# Mutations in a minibinder against a blue copper protein

The target was a blue (type 1) copper domain-containing protein from Alphaproteobacteria.

Target sequence: MSCLKILMSTLNGRAIMHTDFNRRQTLVAIAAGMAALGLNVIARPARAGAAAKVSMNDELKFTPATITVHVGDAVEWHNASQLVHTVTADPALAATSSSTQLPAGATPFNSGNLQPGGTFRHIFTTSGTYKYFCIPHEAAGMTGEVVVVA

Starting binder sequence: MRRFKRRVRREFKKAMKEFRRAFKKVAKRLLRRHPRLGRILVRAVIAAMQKAQRSFQRFMRDPRNPNNRQLLQMFLEGGESLLAFMRRMVR

All structures and binding effects described here were computed, and none was measured.

## Glutamine in place of Lys14, arginine in place of Glu77

This double mutant was expected to be a much weaker binder than the starting design, and it could not be placed reliably. Binder Lys14, in helix 1, had rested against target Cys3, while Glu77, in helix 3, had hydrogen-bonded to target Asn113 and Gln115. Arginine cannot accept hydrogen bonds as glutamate does, although either mutation could have been responsible.

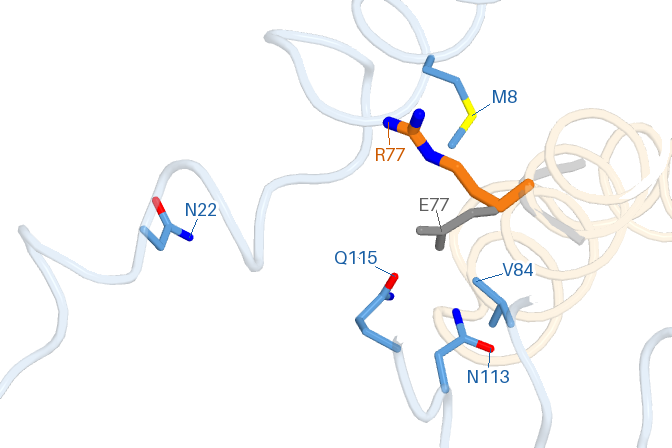
Arginine in place of Glu77 near target Asn113 and Gln115, with the old side chain gray, the new one orange and target residues blue. Here and below, any dashes link polar atoms that lie close in one sampled model; the text goes by what most predictions agree on, which may be fewer bonds.

## Leucine in place of Phe4, aspartate in place of Ala48

These binder mutations were predicted to destabilize the complex severely, leaving its arrangement uncertain. Phe4 had lain against target Arg14, and Ala48, in helix 2, had grazed target Pro136. Removing the ring or putting a charge beside the nonpolar proline may have been costly.

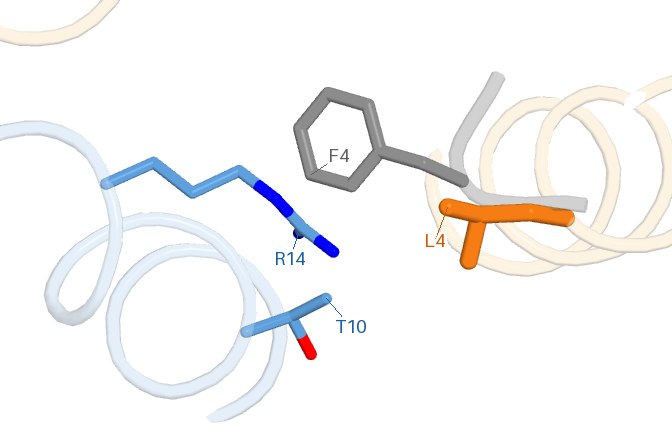
Leucine in place of Phe4, with target Thr10 and Arg14.

## Arginine in place of Lys17, alanine in place of Met74

A much stronger binder was expected from this pair, which became the working design. Binder position 17 had no lasting target contact before or after. Ala74 kept methionine's contact with target Ile135 but gave up Gly112 and Asn113. Elsewhere, binder Asn67, Glu77 and Ser81 gained contacts with target Leu93, Met8 and Leu83, respectively, while Gln73 lost target Leu11. The smaller side chain may have let helix 3 settle better, but neither mutation was tested alone.

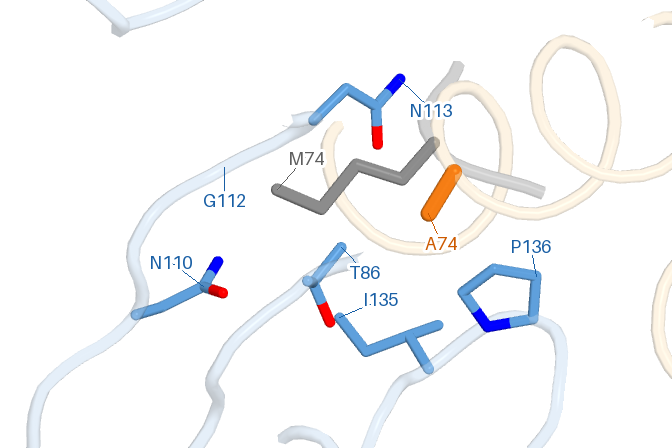
Alanine in place of Met74, with target Gly112, Asn113 and Ile135.

## Isoleucine in place of Glu77

This mutation was predicted to destabilize the complex greatly. Isoleucine still touched target Met8 and Asn113 and added Val84, but its hydrocarbon side chain could not hydrogen-bond to Asn113 or Gln115. Binder Phe4 and Leu71 also lost contacts. The extra packing apparently did not make up for the missing hydrogen bonds.

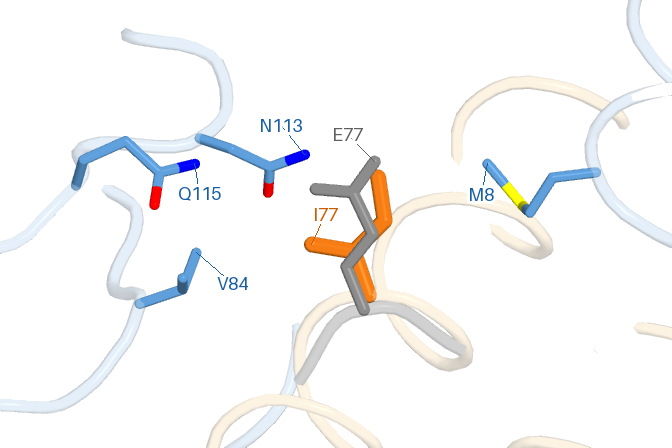
Isoleucine in place of Glu77, with target Met8, Val84, Asn113 and Gln115.

## Arginine in place of Lys14

Predicted binding was essentially unchanged, and the working design was retained. Both long, positive side chains rested against target Cys3, although binder Phe4 lost touch with target Arg14.

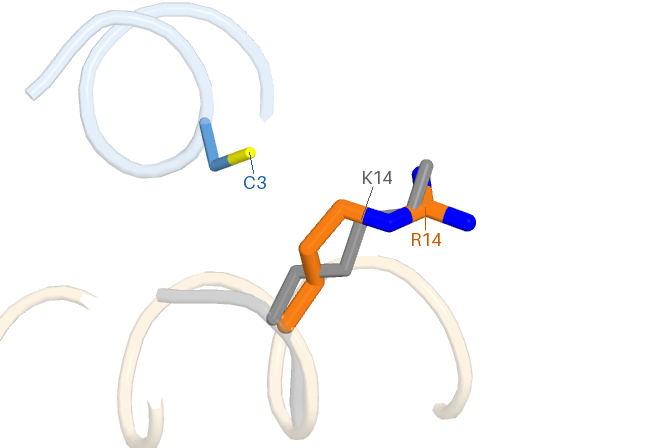
Arginine in place of Lys14, with target Cys3.

## Leucine in place of Ala15, tyrosine in place of Phe75

Together these were predicted to stabilize the complex, and both entered the working design. Binder Leu15 touched target Cys3 and Leu4, as alanine had. Tyr75 preserved the ring's packing against target Ile135 and Pro136 and added a hydrogen bond to the Ile135 backbone. That bond, available through tyrosine's hydroxyl, was a plausible source of the gain, though the larger leucine may also have helped.

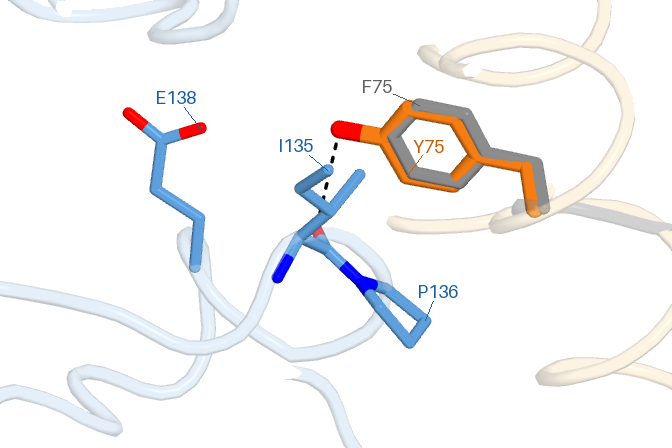
Tyrosine in place of Phe75, with target Ile135 and Pro136.

## Aspartate in place of Glu18, alanine in place of Leu82

The mutant was expected to be a far weaker binder and had no dependable placement. Binder Glu18 had only brushed target Cys3, whereas Leu82, in helix 3, had packed against target Leu83. Losing that hydrophobic contact seemed the likelier cause, though the two effects were not separated.

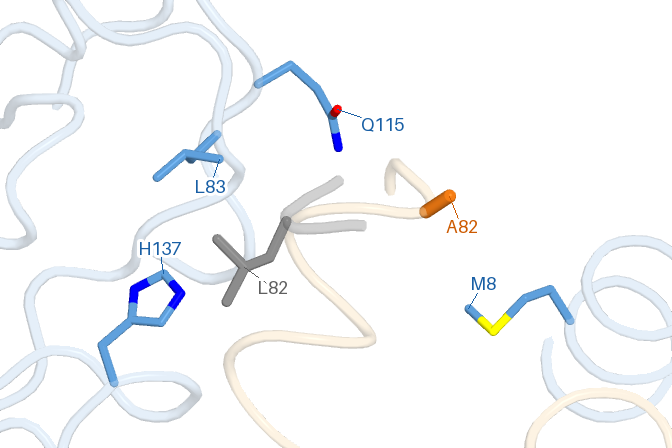
Alanine in place of Leu82, overlaid on the earlier pose with target Leu83 and His137.

## Leucine in place of Glu11, aspartate in place of Gln70

Substantial destabilization was predicted for this pair. Binder Leu11 extended glutamate's contact with target Ile6 to Leu7 and Thr10. The shorter Asp70, however, lost glutamine's hydrogen bond to target Asn110. Binder Tyr75 also lost its backbone hydrogen bond, and Leu37 and Leu72 lost contacts. These losses may have outweighed the added packing.

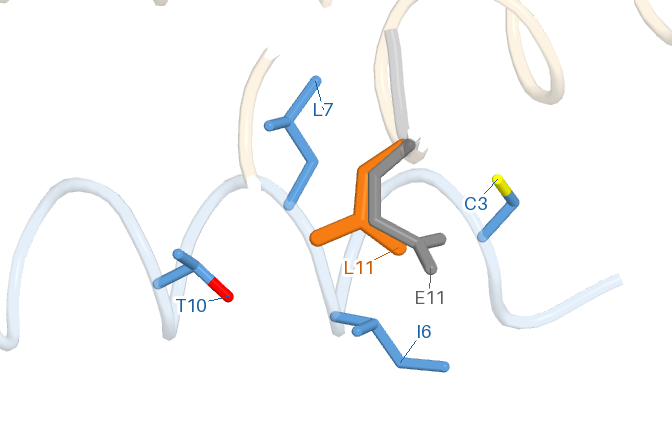
Leucine in place of Glu11, with target Ile6, Leu7 and Thr10.

## Arginine in place of Lys25

This mutant was expected to bind about as well as the working design and was not kept. The exchange preserved the charge at a helix 1 position with no persistent target contact, although binder Lys14 slipped away from target Cys3.

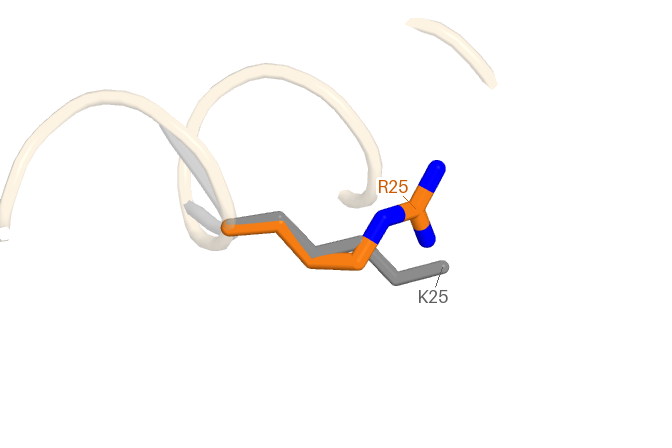
Arginine in place of Lys25, with the old binder overlaid on the new pose and no target residue close enough to draw.

## Aspartate in place of Leu71

A much weaker binder was expected here. Binder Leu71 had packed against target Leu93 and Ile135, which aspartate scarcely reached. A short, charged side chain probably suited this hydrophobic patch poorly, and contacts regained by binder Glu11 and Gln73 did not compensate.

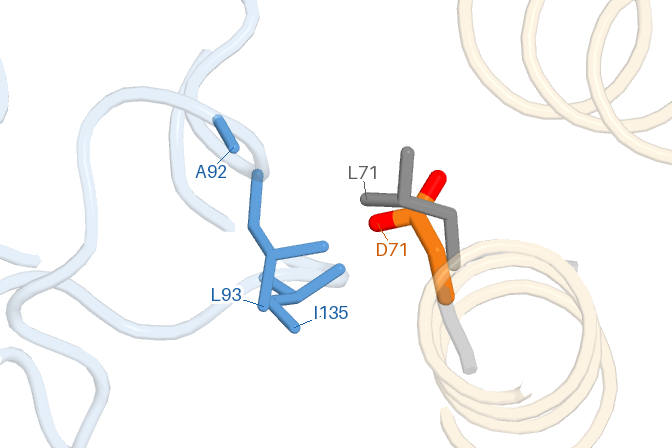
Aspartate in place of Leu71, with target Leu93 and Ile135.

## Methionine in place of Gln70

On its own, this mutation was predicted to destabilize the complex sharply, and no reliable arrangement emerged. Methionine is similar in size to glutamine but lacks the amide with which binder Gln70 had hydrogen-bonded to target Asn110, suggesting that this group mattered.

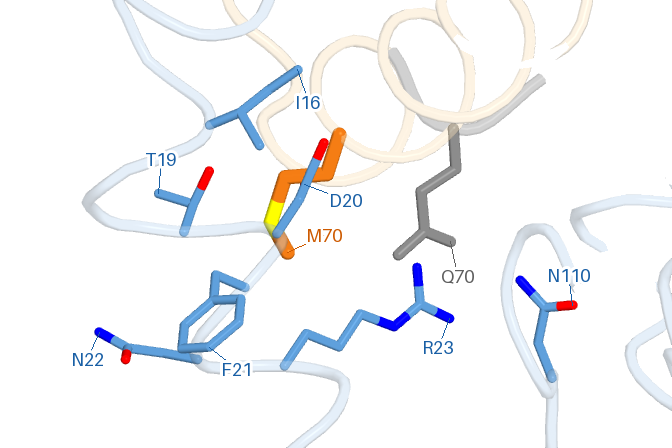
Methionine in place of Gln70, overlaid on the earlier pose with target residues including Asn110.

## Tyrosine in place of Phe4, arginine in place of Glu80

Little change in stability was predicted, and neither mutation was carried forward. Binder Tyr4 only skimmed target Thr10, whereas phenylalanine had lain against Thr10 and Arg14. Arg80 kept glutamate's contact with target Leu4 despite the reversed charge, perhaps because that contact used the side chain's hydrocarbon stem.

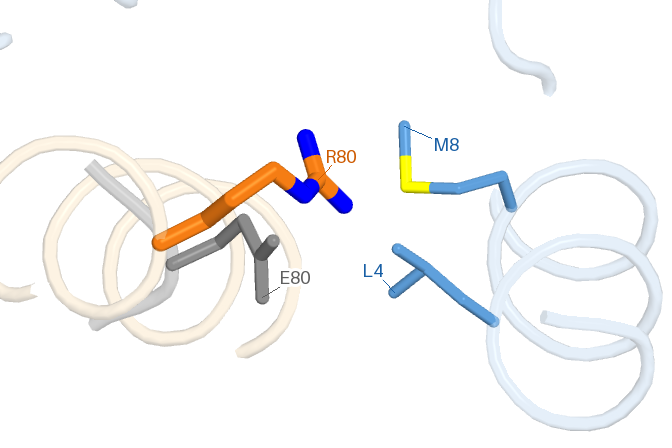
Arginine in place of Glu80, with target Leu4 and Met8.

## Serine in place of Phe4, aspartate in place of Glu80

This combination was expected to give a far weaker binder, whose position was unresolved. Serine removed the ring that had met target Thr10 and Arg14, and aspartate shortened the stem beside target Leu4. Both residues also favor helices less, so either could have contributed.

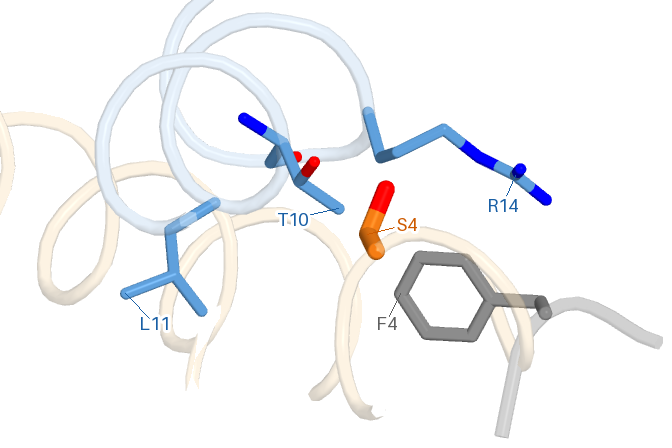
Serine in place of Phe4, overlaid on the earlier pose with target Thr10, Leu11 and Arg14.

## Arginine in place of Lys51

The mutant was expected to be a stronger binder and became the working design. In helix 2, binder Lys51 had touched target Ala95. Arginine kept that contact, added target Ala139 and formed a salt bridge with target Glu138, a pairing lysine had made in the starting design but no longer held. Its longer reach and broad charged group probably secured the bridge better.

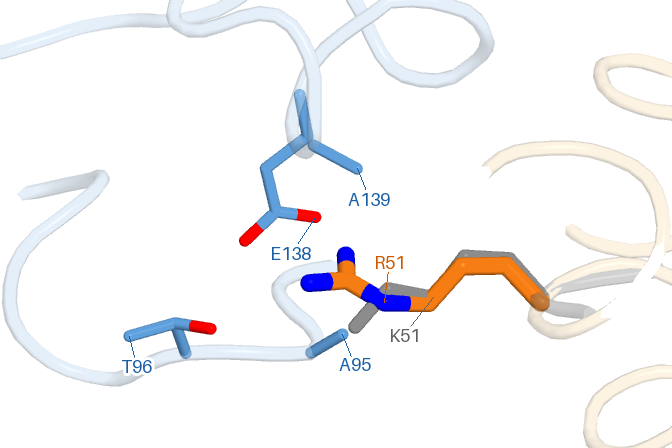
Arginine in place of Lys51, with the old binder overlaid on the new pose beside target Ala95, Glu138 and Ala139.

## Leucine in place of Glu11, isoleucine in place of Gln70

These mutations were predicted to destabilize the complex heavily, with no trustworthy pose. By then binder Glu11 only grazed target Cys3, and Gln70 only grazed target Leu93 and Asn110. Such faint contacts did not explain so large an effect.

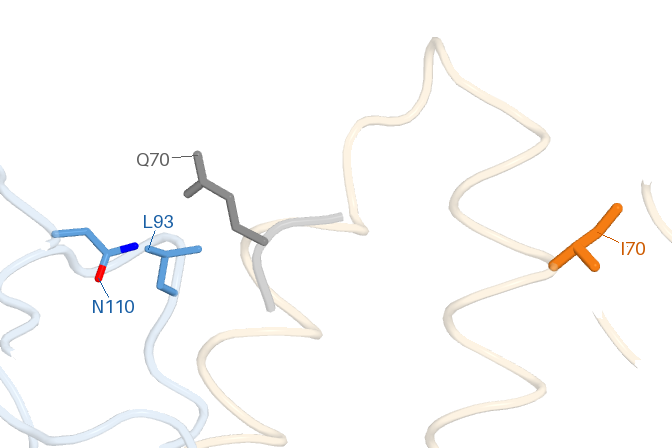
Isoleucine in place of Gln70, overlaid on the earlier pose with target Leu93 and Asn110.

## Valine in place of Ala48, isoleucine in place of Gln70

This mutant was also expected to be a much weaker binder and could not be positioned with confidence. Binder Ala48 had lain just within reach of target Pro136, where valine may have been too bulky. Alternatively, the cause was the loss of Gln70, common to several unfavorable mutants.

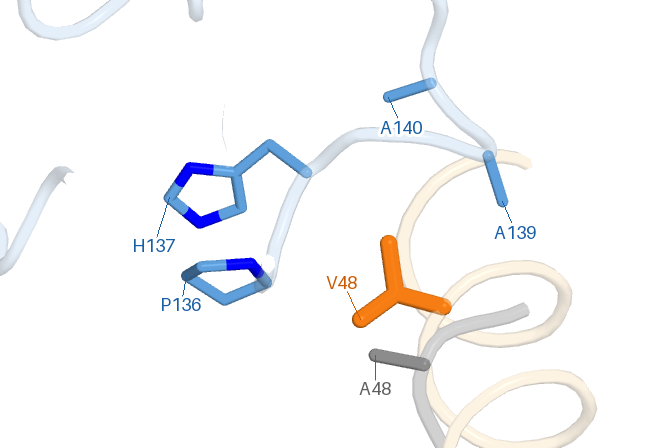
Valine in place of Ala48, overlaid on the earlier pose with target Pro136, His137, Ala139 and Ala140.

## The final design and the target's preferences

The best design carried Leu15, Arg17, Arg51, Ala74 and Tyr75. It had a confidently modelled interface and was expected to be a much stronger binder than the starting design.

Final binder sequence: MRRFKRRVRREFKKLMREFRRAFKKVAKRLLRRHPRLGRILVRAVIAAMQRAQRSFQRFMRDPRNPNNRQLLQAYLEGGESLLAFMRRMVR

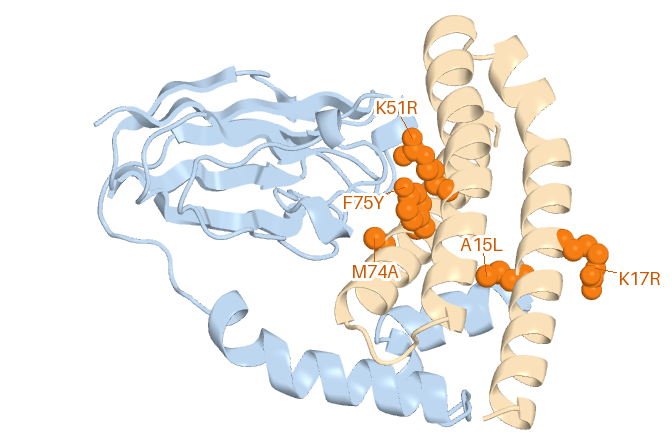
The final complex, with the target pale blue, the binder pale orange and the mutated side chains as orange spheres.

The predictions favored an interface carried mainly by binder helix 3. Its hydrophobic residues included Leu71 against target Leu93, and Leu82 and Phe85 against target Leu83. Small Ala74 and aromatic, hydrogen-bonding Tyr75 suited target Ile135, although each was introduced alongside another mutation. Polar partners were favored elsewhere: Glu77 for target Asn113 and Gln115, Gln70 near target Asn110, and Arg51 for target Glu138. Lysine and arginine served equally at binder positions 14 and 25.

The predictions most clearly disfavored aspartate at binder position 71 and nonpolar replacements for Glu77 or Gln70. Paired mutations also suggested, less firmly, that enlarging Ala48, shortening Leu82 or removing the aromatic ring at binder position 4 should be avoided.